The target is the GrdX protein of Falseniella ignava: MKERQVAIISNNRLIQDRFENVISIDGDFRDVLLKVRDYIHLNYRPVTHPLPSSSRMFLSPIRTIILTKGMLSDSIEVIESSIQKYDTTLGERQPDWAHREDYELIDAELFQSSLAEIGYLFS

The starting design is a 69-residue minibinder: QKLSDKFVVEAYKDDNGSLVIEIIGYFDADDDEDDEEYEEENLDAAIDVYERLKGKLPGREISVSIERV

Here is the predicted structure of the unmutated complex.
Amino acid sequence: MKERQVAIISNNRLIQDRFENVISIDGDFRDVLLKVRDYIHLNYRPVTHPLPSSSRMFLSPIRTIILTKGMLSDSIEVIESSIQKYDTTLGERQPDWAHREDYELIDAELFQSSLAEIGYLFS
Amino acid sequence: QKLSDKFVVEAYKDDNGSLVIEIIGYFDADDDEDDEEYEEENLDAAIDVYERLKGKLPGREISVSIERV
């Protein structure tokens, strides 16, 4: 059997429902980051940076991260610093679960864009 | 070419606790003739995402803007 070249880690129900091979997370953004770390140790790397470019998006509890096989040498440092930056940036604030459905729709749109990029990279 | 990472979707809460959604298209505008076609494609992609999100989130304030990087 061929080893999986792409891993999708997500706590977004729209992604979990549409794709059968999703690594489903029952938790928040931080729980997604912790699973991403586990997969980096399994020789994967994130296709995009684990954190969003804007700290405003740290309030979203919803995240989908796509990884490919082949860990890069700095991937461990990047994910560990990302978890620390997430904790520091969020501070005492709670994730904004009240808008869960809105965040899930937004995340799904970003996921579609990421899929297009992955298709380009593999062709 | 599809460069899906040339725009971002951001969401945040305003002072009233209401969710605000911003779609920010980025383009490299170093004044090349090919850059104009590239910029139009990224703008079209950002507008397309805006239209889809506006339809799915009709009660939310959603804006689109274009930023040169």

The site combines a target helix, bearing nonpolar Y103, L105, I106 and L110 alongside acidic D102 and E109, with neighboring loops and a short helical stretch containing R56 and M57. The binder meets it mainly with two strands and a helix. Every structure and binding outcome here is a computational prediction, and none comes from an assay. Each step mutates the best design so far, and its mutations are kept only if they improve on that design.

Step 1 is K56->S, in the binder's helix, where the lysine lies against target L105 and forms a salt bridge with target E109. The mutation is predicted to diminish binding. The variant cannot be placed reliably on the target, but serine, short and uncharged, is probably a poor cover for a leucine.

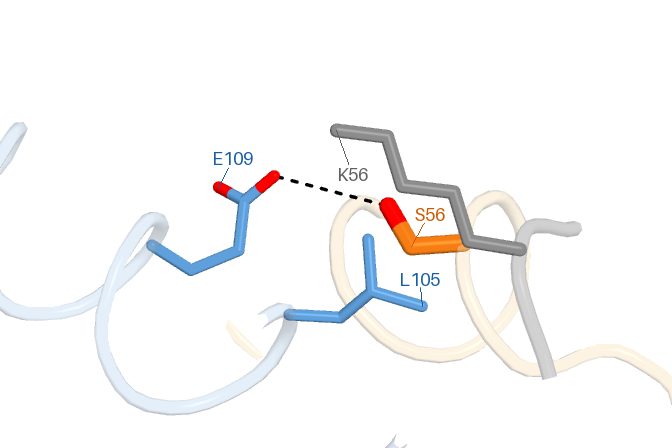
K56->S beside target L105 and E109, with the old side chain gray, the new one orange and target residues blue. Dashes in these pictures mark polar contacts in a single prediction; the text counts only contacts that most of the models share.

Step 2 is L19->A/L53->Y. Binder L19, on the second strand, touches target H99, D102 and Y103, while L53, on the binder's helix, touches target I106 and E109. This variant is predicted to bind far worse, and its placement is uncertain. Alanine may leave a gap, or tyrosine may crowd the target helix; the two effects cannot be separated.

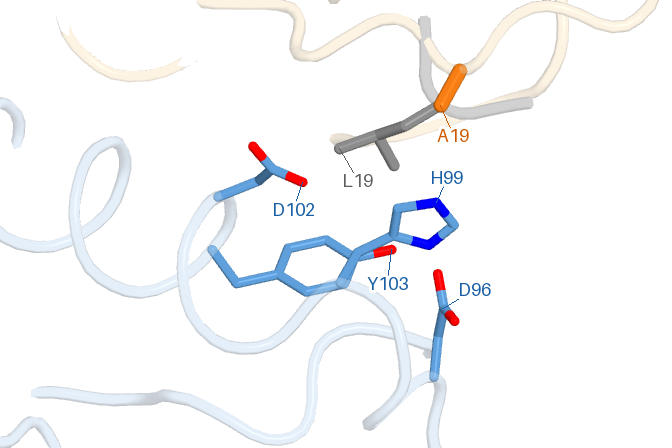
L19->A near target D96, H99, D102 and Y103, with the variant laid onto the earlier pose.

Step 3, K2->F, changes a residue in the binder's N-terminal loop that has no lasting contact with the target. Predicted affinity increases, and the mutation is kept. The phenylalanine rests against target P46, T48 and H49. Elsewhere, binder D5 gains a hydrogen bond to target S53, and binder F7 meets target L110. The ring likely anchors a loose end by burying surface that a flexible, charged lysine leaves exposed.

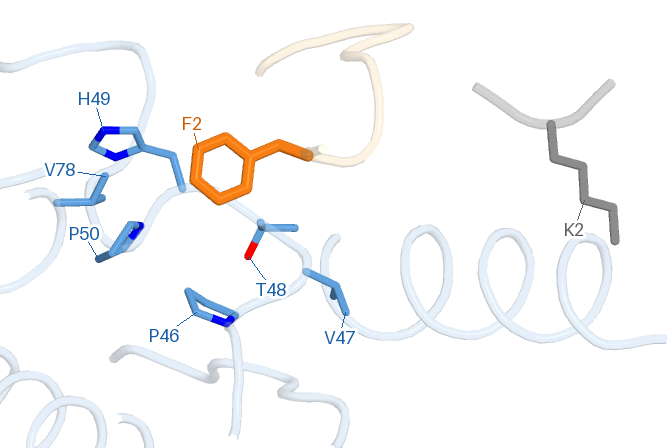
K2->F among target P46, V47, T48, H49, P50 and V78, with the old binder laid onto the new pose.

Step 4 makes V9->W/A11->M on the first strand. The valine sits on target I106 and L110, and the alanine only grazes target R56, M57, Y103 and I106. The pair is predicted to be very harmful. Tryptophan reaches target I106, E109 and L110, and methionine reaches target H99, D102 and Y103. These added contacts do not explain the loss, though the strand may lack room for so much bulk.

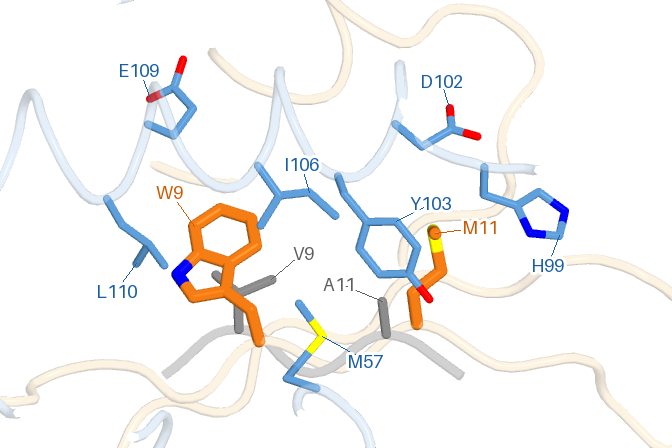
V9->W/A11->M with target M57, H99, D102, Y103, I106, E109 and L110.

In step 5, Q1->H/L19->M, the terminal glutamine brushes target V47 and D74, and the leucine contacts target H99 and D102. Predicted affinity decreases. Histidine makes only glancing contacts, while methionine keeps target H99 and trades target D102 for Y103. Branched leucine may fit here better than flexible methionine, but either mutation could be responsible.

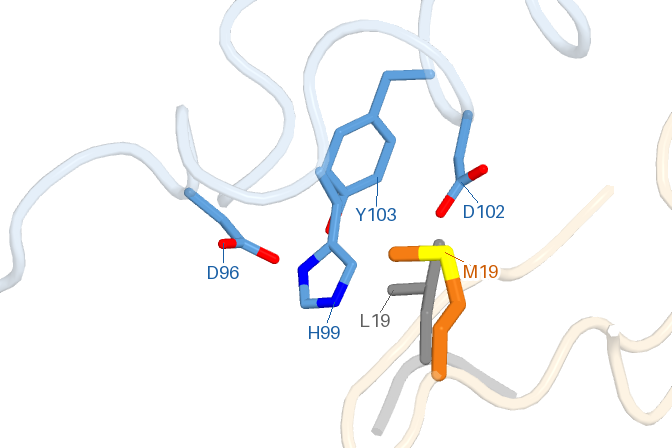
L19->M beside target D96, H99, D102 and Y103.

Step 6, V9->I, adds one carbon to the side chain facing target I106 and L110. It is predicted to boost binding and is carried forward. Isoleucine keeps both partners, and the binder's N-terminal loop gains contacts: F2 with target P50, L3 with target I118, and a backbone hydrogen bond from S4 to target E117. A small enlargement probably fills this nonpolar patch better while preserving the beta branching that suits a strand.

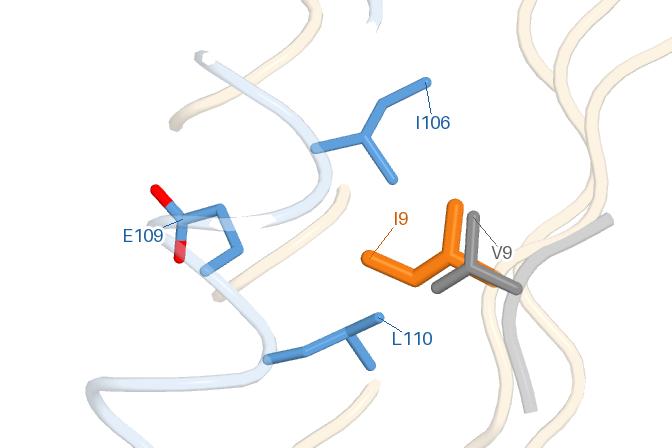
V9->I with target I106, E109 and L110.

Step 7 is K13->P, at a first-strand lysine lying against target D96 and H99. The variant is predicted to bind worse. Proline touches target L59 and D96 instead. It has neither lysine's reach and charge nor a backbone NH, so it may suit both this surface and the strand poorly.

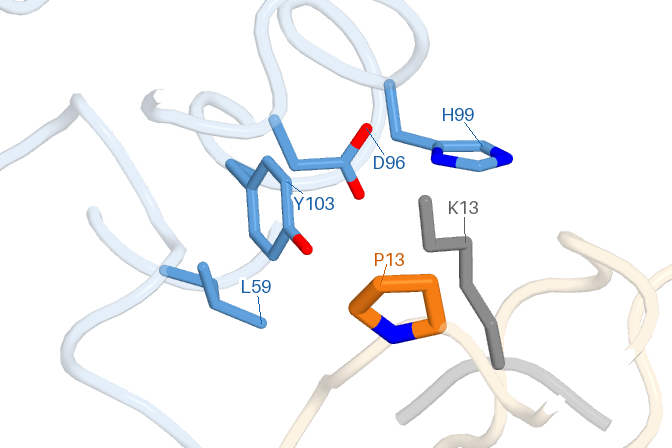
K13->P near target L59, D96, H99 and Y103.

Step 8 combines L3->A/K56->L. Binder L3 makes a backbone-to-backbone hydrogen bond with target V47 and nestles among target V47, S114, E117 and I118. Binder K56 still contacts target L105 and E109. Predicted affinity drops sharply. Alanine merely skims target S113 and E117, and binder F2 loses target H49 and P50. The new leucine keeps target L105 without the salt bridge. A loosened N-terminal anchor is a plausible cause, although this step does not isolate it.

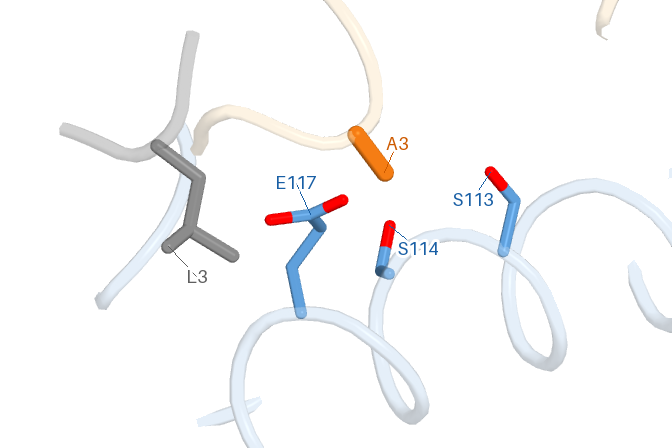
L3->A near target S113, S114 and E117, with the old binder laid onto the new pose.

Step 9, R60->G, removes a loop arginine that forms a salt bridge with target D102. Predicted binding is about unchanged, so arginine stays. Glycine hydrogen-bonds to the same aspartate through its backbone, which may compensate for the lost charge pair.

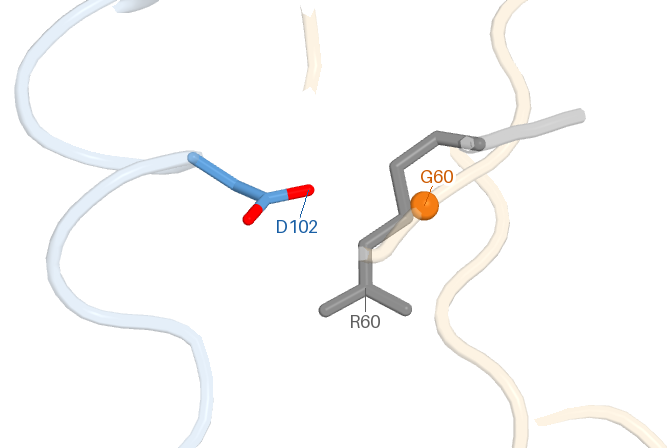
R60->G and target D102, with the old binder laid onto the new pose.

Step 10 is Y26->L/R60->A. The tyrosine, on the second strand, has no persistent target contact, and the arginine pairs with target D102. Together the mutations are predicted to diminish binding greatly. Neither new residue engages the target, and binder S4 loses its hydrogen bond to target E117. Losing the loop's link to target D102 may be the cost, though the tyrosine could also matter to the binder's fold.

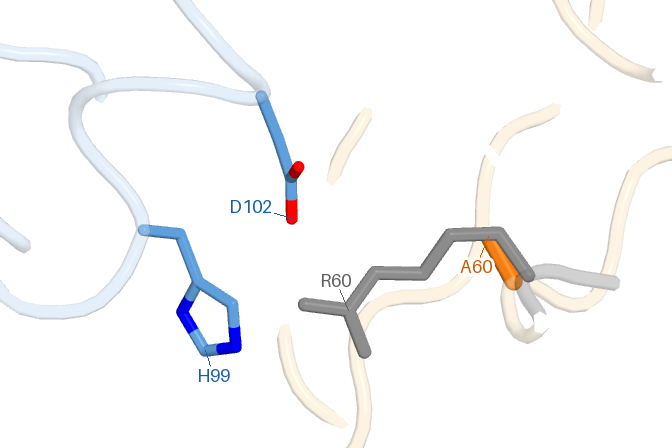
R60->A with target H99 and D102.

Step 11 is E10->D/G25->A. The first-strand glutamate touches target S54 and forms a salt bridge with target R56, while the second-strand glycine has no regular target partner. The variant is predicted to bind better, and both mutations are kept. Aspartate retains both contacts and adds a hydrogen bond to target S54. Its shorter side chain may position the charge more precisely, and alanine may stiffen the strand; either could account for the gain.

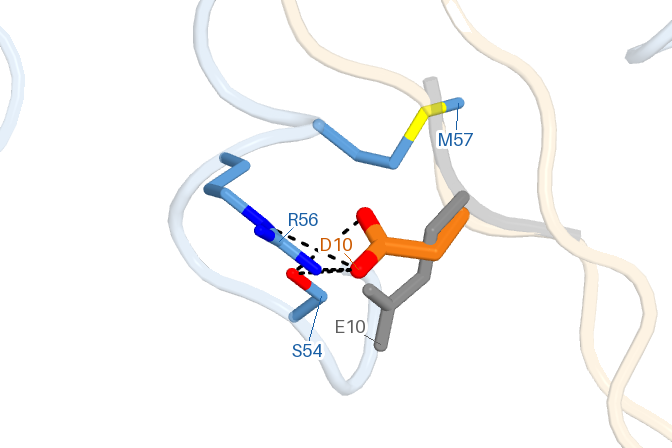
E10->D beside target S54, R56 and M57.

Step 12 makes D5->E/K56->L. In the best design so far, binder D5, in the N-terminal loop, has no stable target contact, and binder K56 touches target L105 but no longer pairs with target E109. The combination is predicted to be harmless but no help, and is not kept. Glutamate just grazes target S53 and leucine covers target L105, leaving the interface much as it was.

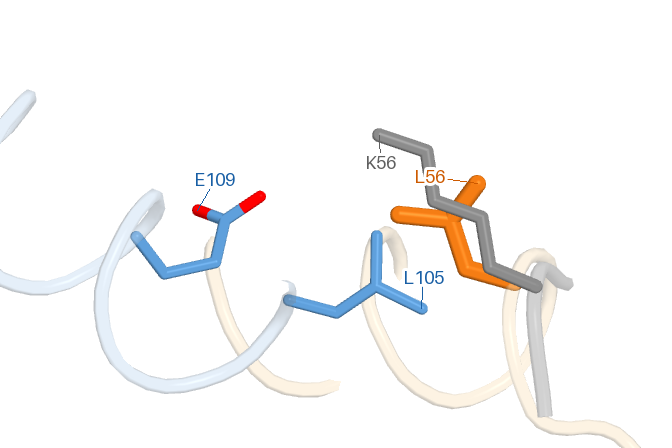
K56->L with target L105 and E109.

Step 13 applies D5->E alone to that unengaged aspartate. Predicted affinity holds about level, and aspartate stays. The longer side chain again only brushes target S53, probably too lightly to matter.

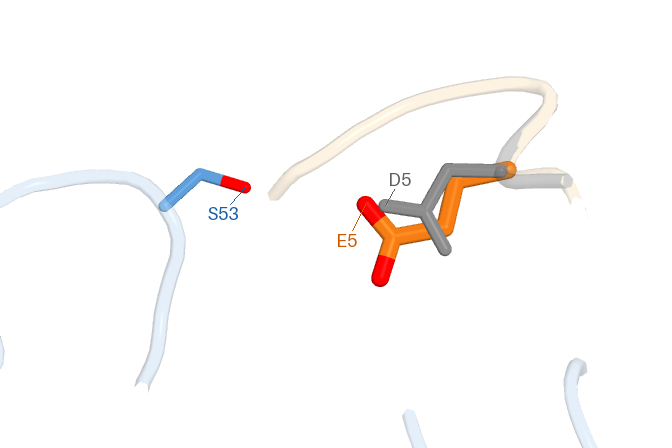
D5->E near target S53.

Step 14, R60->I, replaces the arginine paired with target D102 by a branched nonpolar residue. The variant is predicted to bind far worse. Isoleucine finds no lasting target contact, and the binder adopts a different pose. Taken with glycine and alanine, this suggests that the position needs a polar link to the target's aspartate, through either side chain or backbone.

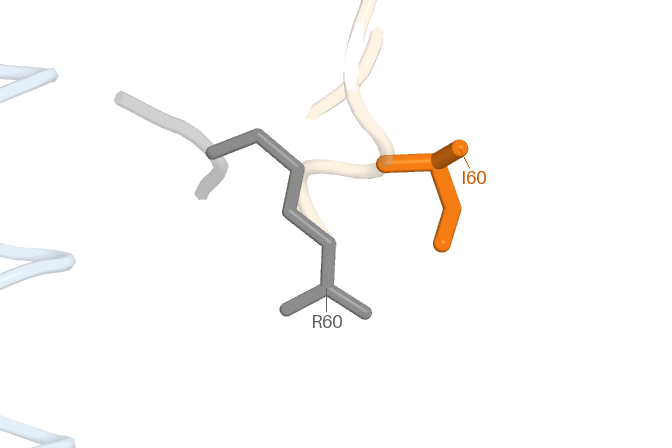
R60->I, with the old binder laid onto the new pose and no target residue close enough to draw.

Step 15 is K56->L alone, at the lysine resting on target L105. The mutation is predicted to be neutral and is not kept. Leucine preserves that contact, so a long nonpolar stretch, which serine lacks, seems to count for more here than charge. This also points toward L3->A as the main problem in step 8, although the lysine then had a salt bridge to lose.

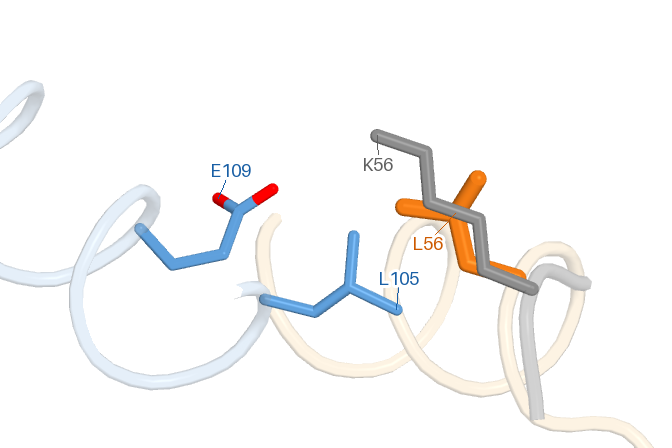
K56->L beside target L105 and E109.

Step 16, E22->K, reverses the charge of a second-strand residue that forms a salt bridge with target R56. Predicted binding hardly moves, and glutamate stays. Lysine does not engage the target. The lost bridge may be dispensable because binder D10 also pairs with that arginine.

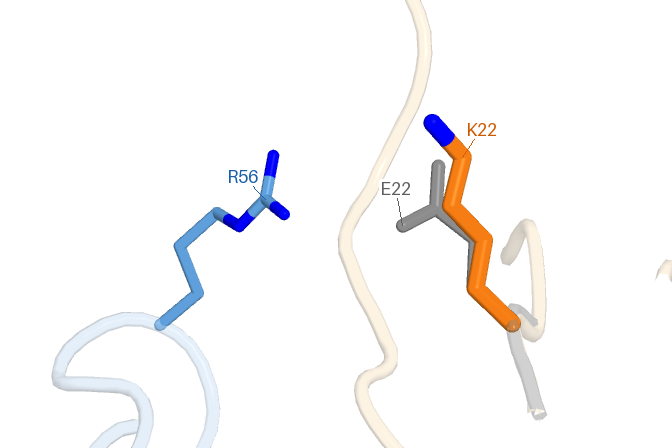
E22->K and target R56.

Step 17 is K13->P/I21->V. The lysine contacts target D96 and H99, and the second-strand isoleucine sits on target I106. The pair is predicted to be harmful. Proline retains only target H99, and valine scarcely reaches target I106. Proline alone was already unfavorable, so the valine's share is unknown.

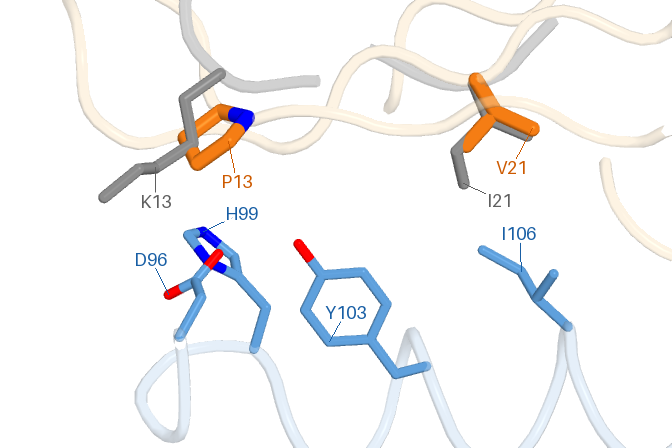
K13->P/I21->V with target D96, H99, Y103 and I106.

The best design overall comes from step 11, carries K2->F/V9->I/E10->D/G25->A, and is predicted to bind far better than the start, with a confidently modelled interface: QFLSDKFVIDAYKDDNGSLVIEIIAYFDADDDEDDEEYEEENLDAAIDVYERLKGKLPGREISVSIERV

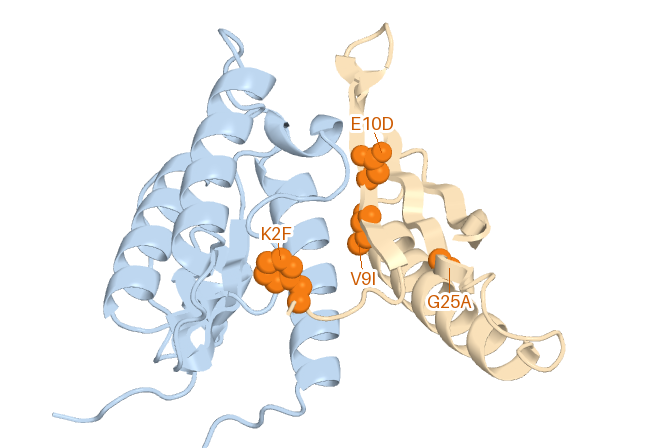
The final complex, with the target pale blue, the binder pale orange and side chains that differ from the start as orange spheres.

The predictions favor a binder that holds both the target's P46 to H49 loop and its D102 to L110 helix. At the loop, they favor an aromatic residue at binder position 2 and probably leucine at 3. On the helix, they favor isoleucine at binder position 9 against target I106 and L110, with binder L19, I21, L53 and L57 packed nearby and either lysine or leucine at 56 covering target L105.

Around this core, the favored design pairs binder D10 with target S54 and R56 (a change made together with alanine at binder position 25), binder K13 with target D96 and H99, binder R52 with target E109, and binder R60 with target D102. Binder positions 5 and 22 tolerate the changes tried. The predictions argue against proline at 13, serine at 56 and nonpolar side chains at 60. Less certainly, since these mutations came in pairs, they also argue against great bulk at 9 and 11 and against replacing the leucines at 3, 19 and 53.